Q: The target is a DUF1090 family protein from Alteromonas: MNKTTISLFLFLVSTTTLAKDSFTPSDYACAGIEKRIDHINSRMRAGYSTKEGERLKQELRALKKQRDMCKKKGFAV

The starting binder is a nanobody: EVQLLESGGGEVQPGGSLRLSCAASGFPVNLYFMSWYRQAPGKQREWVSTIAISGSTRYAESVKGRFTISRDNAKNTLYLQMSSLRAEDTAVYYCAKQNVPTNSLNERYYSWGQGTLVTVKP

Folding the sequences together gives this model.
């Protein structure tokens, strides 16, 4: 097995860009994002475990970025 | 904790019908893109159908007009009504929760059930 560490580096690069590069705004993709953001904010106010909190924060950050992309393209959220 | 439990698979004759269910817990099904995928022996997992947060539906060309995706928000359950089944529909069917909106088929963006087997007998 060749020990080409370049392959491992490519995996790391892939993981840092996937969520951003895989979202294309459209009426289909954008509708309902605001409702989901509201739900997550409500969940975070009601309380959560440390593990659940990490997941909710990660989802919220991604959804806020996607909401901005949708608004820039003029799609309802 | 997110859980997806598929049921309703079985053996059926060509032209027959089956209804698959996916009972979800840990999240509300109506706030996520929910999908069905399938994997036939020796093949890659392929997309079948998606229901968007808005309720809009999309289908793979191979199943359009034969399959209907739906959800029951009160039961927190996703469904796939399959009709006019063919031998090529034989596969393990997976319920999938899309963790963020995406048009990617990369499986890392999804949470998966364990699958239910559908066999269409010749």
């Amino acid at each position: 097995m060749n020990k080409t560490t370049i392959s491992l580096f490519l995996f790391l690069v892939s993981t840092t860009t996937l969520a951003k590069d895989s979202f294309t705004p459209s009426d289909y993709a954008c509708a309902g994002i605001e409702k989901r953001i509201d739900h997550i904010n409500s969940r975070m106010r009601a309380g959560y475990s440390t593990k659940e909190g990490e997941r909710l924060k990660q989802e919220l950050r991604a959804l806020k970025k996607q909401r901005d992309m949708c608004k820039k393209k003029g799609f309802a959220v | 904790e997110v859980q997806l439990l598929e049921s309703g698979g079985g053996e059926v004759q060509p032209g027959g019908s089956l209804r698959l269910s996916c009972a979800a817990s840990g999240f509300p099904v109506n706030l996520y893109f929910m999908s069905w995928y399938r994997q036939a022996p020796g093949k890659q997992r392929e997309w079948v159908s998606t229901i968007a947060i808005s309720g809009s539906t999309r289908y793979a060309e191979s199943v359009k007009g034969r399959f209907t995706i739906s959800r029951d928000n009160a039961k927190n359950t996703l469904y796939l009504q399959m009709s006019s089944l063919r031998a090529e529909d034989t596969a393990v069917y997976y319920c999938a929760k899309q963790n963020v909106p995406t048009n990617s088929l990369n499986e890392r963006y999804y949470s998966w059930g364990q699958g239910t087997l559908v066999t269409v007998k010749p």

A: Every gain, loss or lack of change described here, like every structure, is computed rather than measured.

Q: Numbering each chain sequentially, what does F33M do in the binder's CDR1?

A: F33 rests against the target's Y28 and A29. With methionine, predicted affinity is lower. M33 keeps Y28 but loses A29, suggesting that the flat ring covers this patch better.

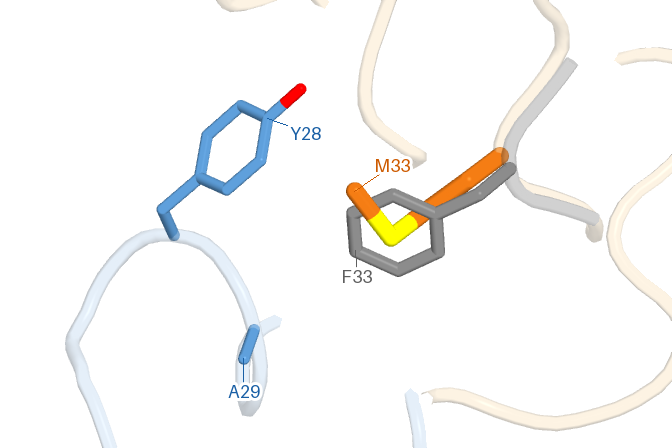
F33M beside target Y28 and A29, with the old side chain gray, the new one orange and target residues blue. Here and below, any dashes link polar atoms that lie close in one sampled model; the text goes by what most predictions agree on, which may be fewer bonds.

Q: What about Y32D, T50I and N103Y together?

A: Y32 lies against target R36 and hydrogen-bonds to E59, T50 grazes target Y28, and N103 hydrogen-bonds to target S22 and T24. The variant is predicted to bind worse. Its placement is uncertain, so no single replacement can be blamed.

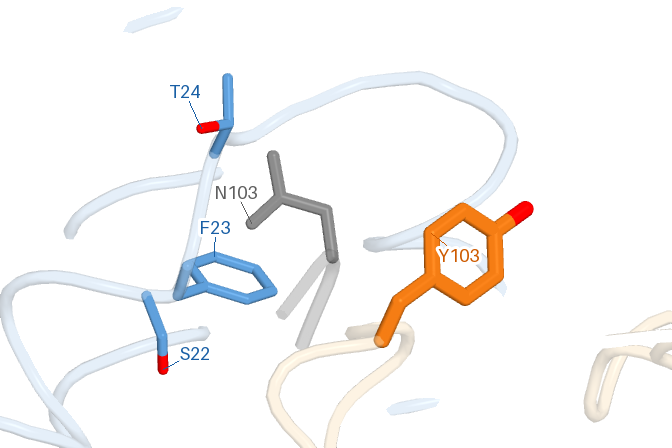
N103Y laid onto the earlier design's pose, near target S22, F23 and T24.

Q: How do I53V, V100Y and N106D fare?

A: I53 touches target G32, V100 brushes target R36, A62 and Q66, and N106 has no lasting partner. This combination comes out behind in the prediction. The binder shifts, with V53 meeting target A31 and Y100 meeting Q58 and E59. Binder F33 loses target A29 and binder P101 loses target F23, which may outweigh the new contacts.

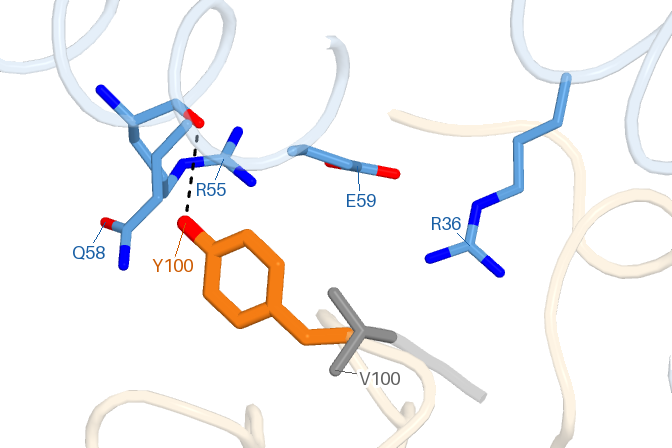
V100Y near target R36, R55, Q58 and E59, with the old binder laid onto the new pose.

Q: And Y109R, in CDR3?

A: Y109 leans on target L18. Predicted affinity is about the same with arginine. The binder moves and R109 finds no stable partner, so the L18 contact seems dispensable. The starting design stays.

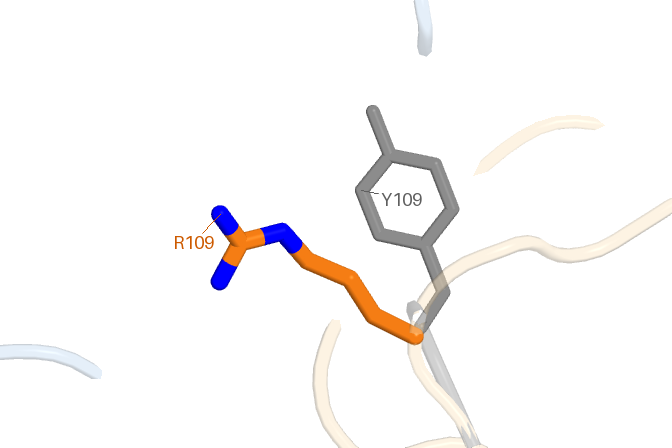
Y109R, with the old binder laid onto the new pose.

Q: What happens with L31T?

A: L31, in CDR1, sits against target H39. The replacement is predicted to weaken binding. No reliable pose emerges, though a shorter, more polar side chain might cover the histidine less well.

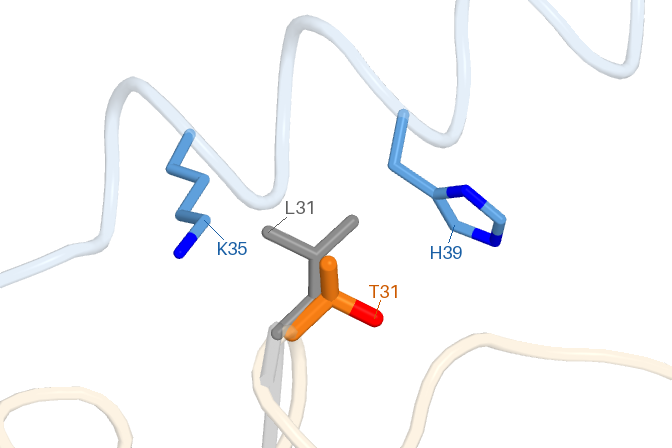
L31T beside target K35 and H39.

Q: What comes of Y32R, S54A and N99D?

A: Y32 contacts target R36 and E59, S54 skims target A31, and N99 has a backbone hydrogen bond to target R36. Together the replacements are predicted to destabilize the complex. R32 forms a salt bridge with E59 but lies against the similarly charged R36. A54 settles on A31, D99 hardly reaches R36, and binder N103 loses its backbone bond to target S22. Repulsion and lost bonds could both contribute.

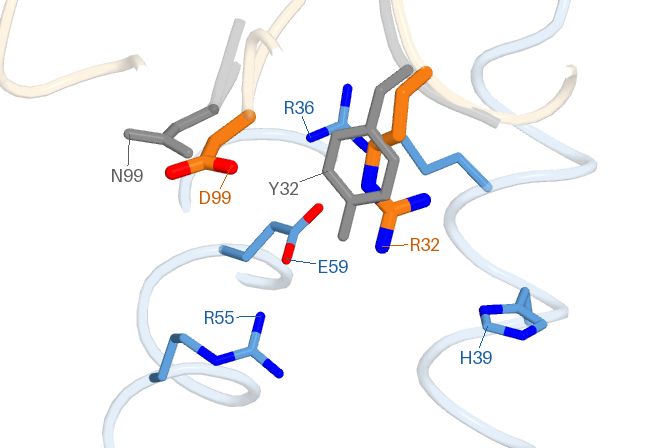
Y32R and N99D among target R36, H39, R55 and E59.

Q: What does N103M do alone?

A: N103 bonds backbone to backbone with target S22 and also hydrogen-bonds to T24. Predicted affinity is lower. M103 only grazes S22, and neighbouring T102 loses its bond to that residue's backbone. A compact polar side chain probably helps hold CDR3 against this target loop.

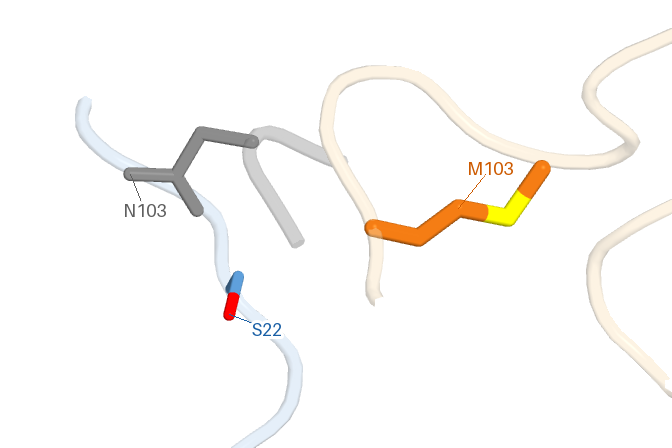
N103M near target S22, with the old binder laid onto the new pose.

Q: How about I53L, R58S and S104L?

A: In CDR2, I53 meets target G32 and R58 lies on target Y28, while S104 in CDR3 brushes target S22. The variant comes out far behind in the prediction. It cannot be placed with confidence, leaving the cause unresolved.

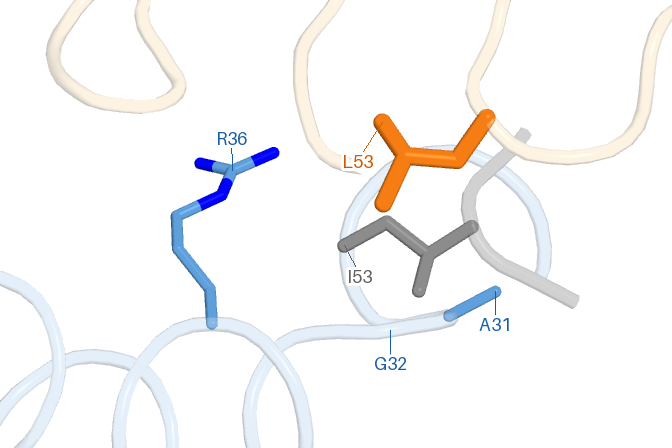
I53L beside target A31, G32 and R36.

Q: And I53W by itself?

A: I53 fits against the target helix at G32. Tryptophan is predicted to weaken binding. There is no dependable pose, but its large ring may not fit where glycine lets the binder approach closely.

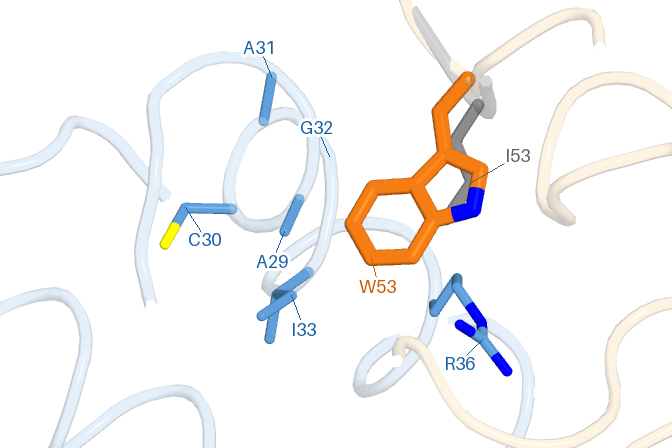
I53W near target A29, A31, G32 and R36.

Q: What about I53N?

A: This replaces the same contact with target G32, and the variant is predicted to bind worse. N53 hydrogen-bonds to the backbone of target A31 and the binder shifts. The backbone bond to target R36 passes from N99 to L31, while V100 and P101 gain contacts with target E59 and R36, respectively. These apparently do not make up for isoleucine's nonpolar fit.

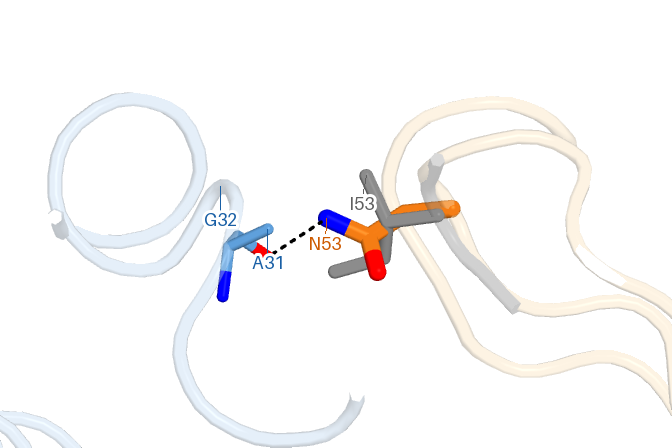
I53N near target A31 and G32, with the old binder laid onto the new pose.

Q: What does V100I do?

A: V100, in CDR3, only skims target R36, A62 and Q66. Predicted affinity is higher, making this the best design so far. I100 rests against A62, so its extra carbon probably fills a small gap. The gain comes despite binder K97 approaching the similarly charged target R55.

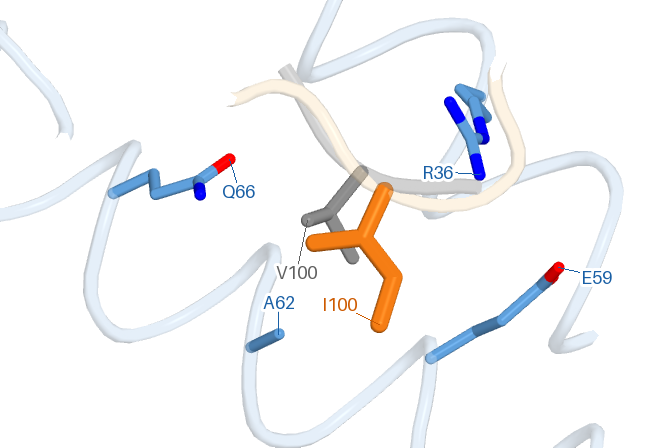
V100I among target R36, E59, A62 and Q66.

Q: With I100 carried forward, what about Y32E?

A: Y32 lies along target R36. Glutamate is predicted to destabilize the complex greatly. E32 makes a salt bridge with R36 but sits near the target's negative E59, and the shifted pose brings binder K97 near R36. With opposite target charges so close together, either charge at position 32 probably meets some repulsion.

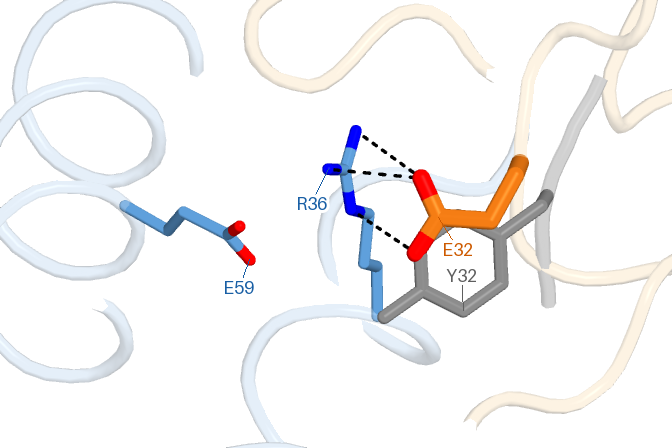
Y32E beside target R36 and E59.

Q: How do Y32Q, T50R and P101T fare?

A: Y32 touches target R36 and T50 grazes target Y28. P101 nestles among target F23, L63 and Q66, with a backbone hydrogen bond to Q66. Predicted affinity is much lower. Without a trustworthy pose, the contacts cannot explain why.

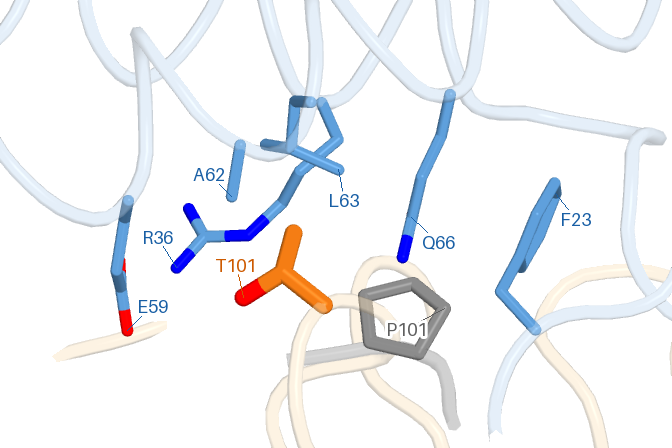
P101T near target F23, R36, L63 and Q66.

Q: What happens with R58M?

A: R58 rests on target Y28. The variant is predicted to bind far worse. M58 still touches Y28 and adds target I6, but the binder shifts. I100 gains target Q58 and E59, while N103 takes over T102's bond to the target S22 backbone and loses its own to T24. Arginine may help set the binder's orientation, though these contacts hardly explain so large a drop.

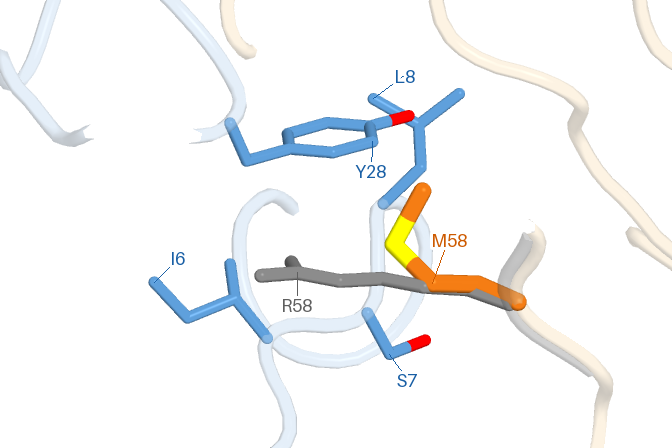
R58M near target I6 and Y28, with the old binder laid onto the new pose.

Q: And T102M?

A: T102 hydrogen-bonds to the backbone of target S22. Predicted binding is essentially unchanged. M102 and binder Y109 both settle against target D21, perhaps offsetting the lost bond. The replacement is not kept.

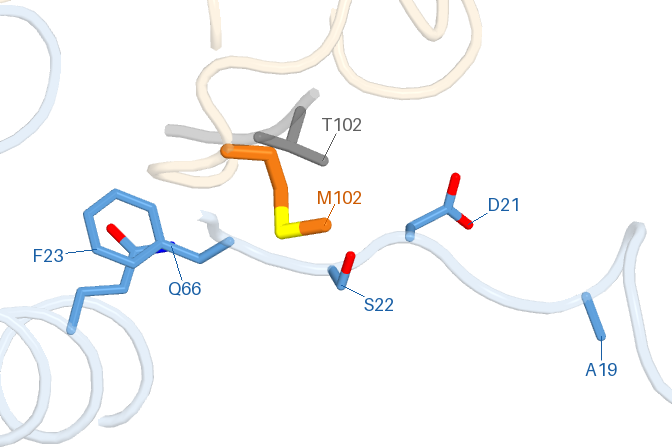
T102M beside target D21, S22 and F23.

Q: What does Y109E do?

A: In the best design so far, Y109 just brushes target K20. The variant comes out about level in the prediction and is not kept. E109 has no lasting partner. The pose shifts, and P101, T102 and N103 lose contacts with target F23, S22 and T24, respectively, so the contacts do not explain the neutral result.

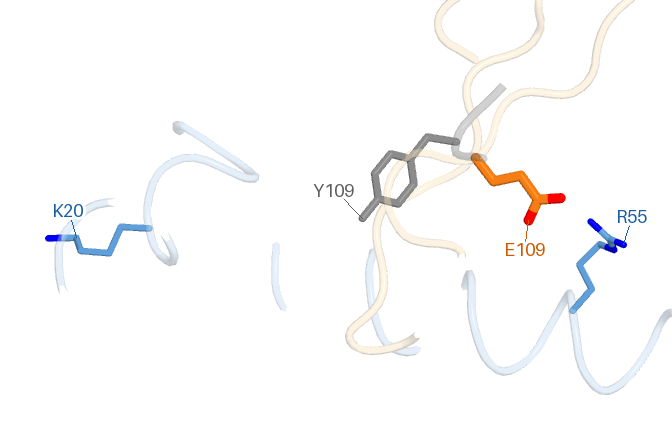
Y109E near target K20 and R55.

Q: What about P101R?

A: P101 touches target F23, L63 and Q66. Arginine is predicted to strengthen binding and joins I100 in the best design so far. In a shifted pose, R101 retains F23 and the backbone bond to Q66, and N103 replaces T102 in bonding to the target S22 backbone. A more flexible CDR3 may seat better, but the contacts offer no clear reason.

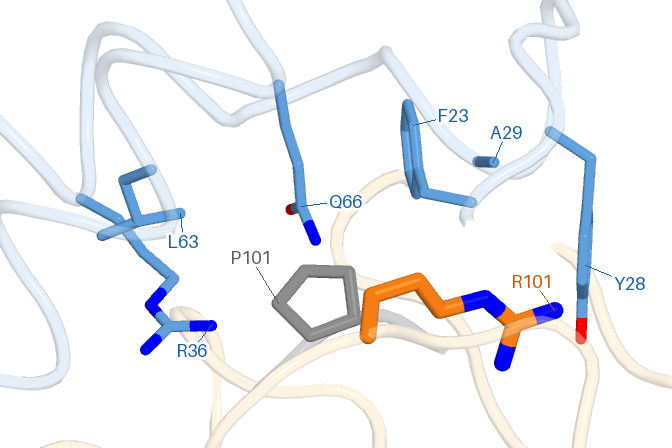
P101R among target F23, Y28, A29, L63 and Q66.

Q: How do S56T, R101F and N103D fare?

A: S56 touches target Y28, R101 contacts target F23 and Q66, and N103 lies along target S22 to T24, hydrogen-bonding at both ends. The variant comes out ahead in the prediction and is kept. T56 stays on Y28, while F101 holds the Q66 backbone bond and spreads across F23, Y28 and A29. D103 preserves the backbone pairing with S22 and the bonds to T24, and binder T102 gains target D21. The aromatic cluster plausibly helps, but no variant isolates its effect.

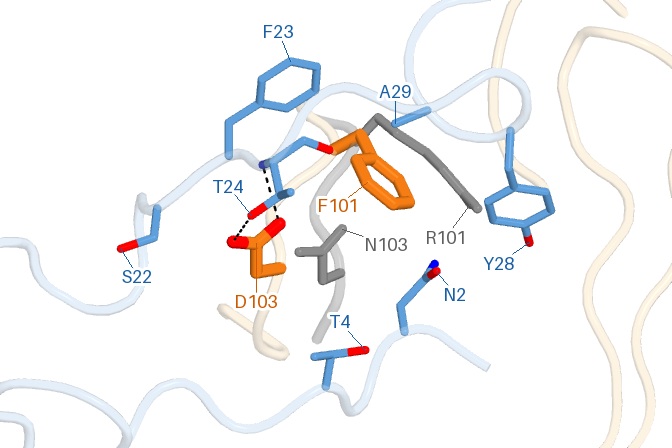
N103D and R101F near target S22, F23, T24, Y28 and A29.

Q: Which design is best overall?

A: It carries S56T, V100I, P101F and N103D, has a confidently modelled interface, and is predicted to bind far better than the start: EVQLLESGGGEVQPGGSLRLSCAASGFPVNLYFMSWYRQAPGKQREWVSTIAISGTTRYAESVKGRFTISRDNAKNTLYLQMSSLRAEDTAVYYCAKQNIFTDSLNERYYSWGQGTLVTVKP

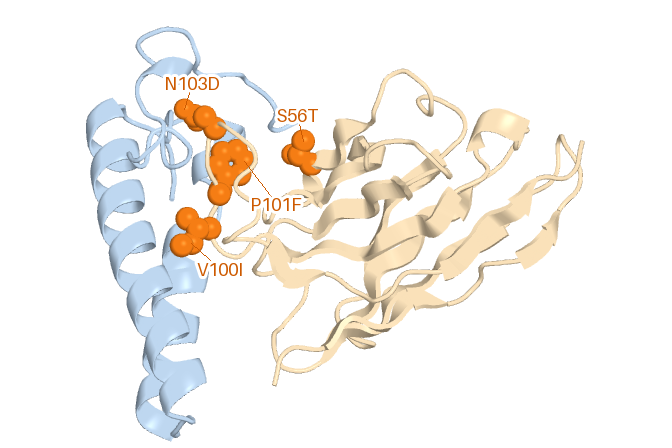
The final complex, with the target pale blue, the binder pale orange and side chains that differ from the start as orange spheres.

Q: What does this target want from a binder?

A: The predictions favor covering target F23, Y28 and A29 with aromatic rings at binder positions 33 and 101, with R58 also against Y28. They favor medium-sized nonpolar side chains along the helices: L31 on target H39, I53 on G32 and I100 on A62. Binder position 32 suits an uncharged tyrosine between target R36 and E59, and position 103 a short polar residue beside target S22 and T24. The best design also keeps backbone bonds from positions 99 and 101 to target R36 and Q66.

Binder positions 102 and 109 appear more tolerant. The predictions argue against a charge at 32, a bulky or polar residue at 53, threonine at 31, and methionine at 33, 58 or 103.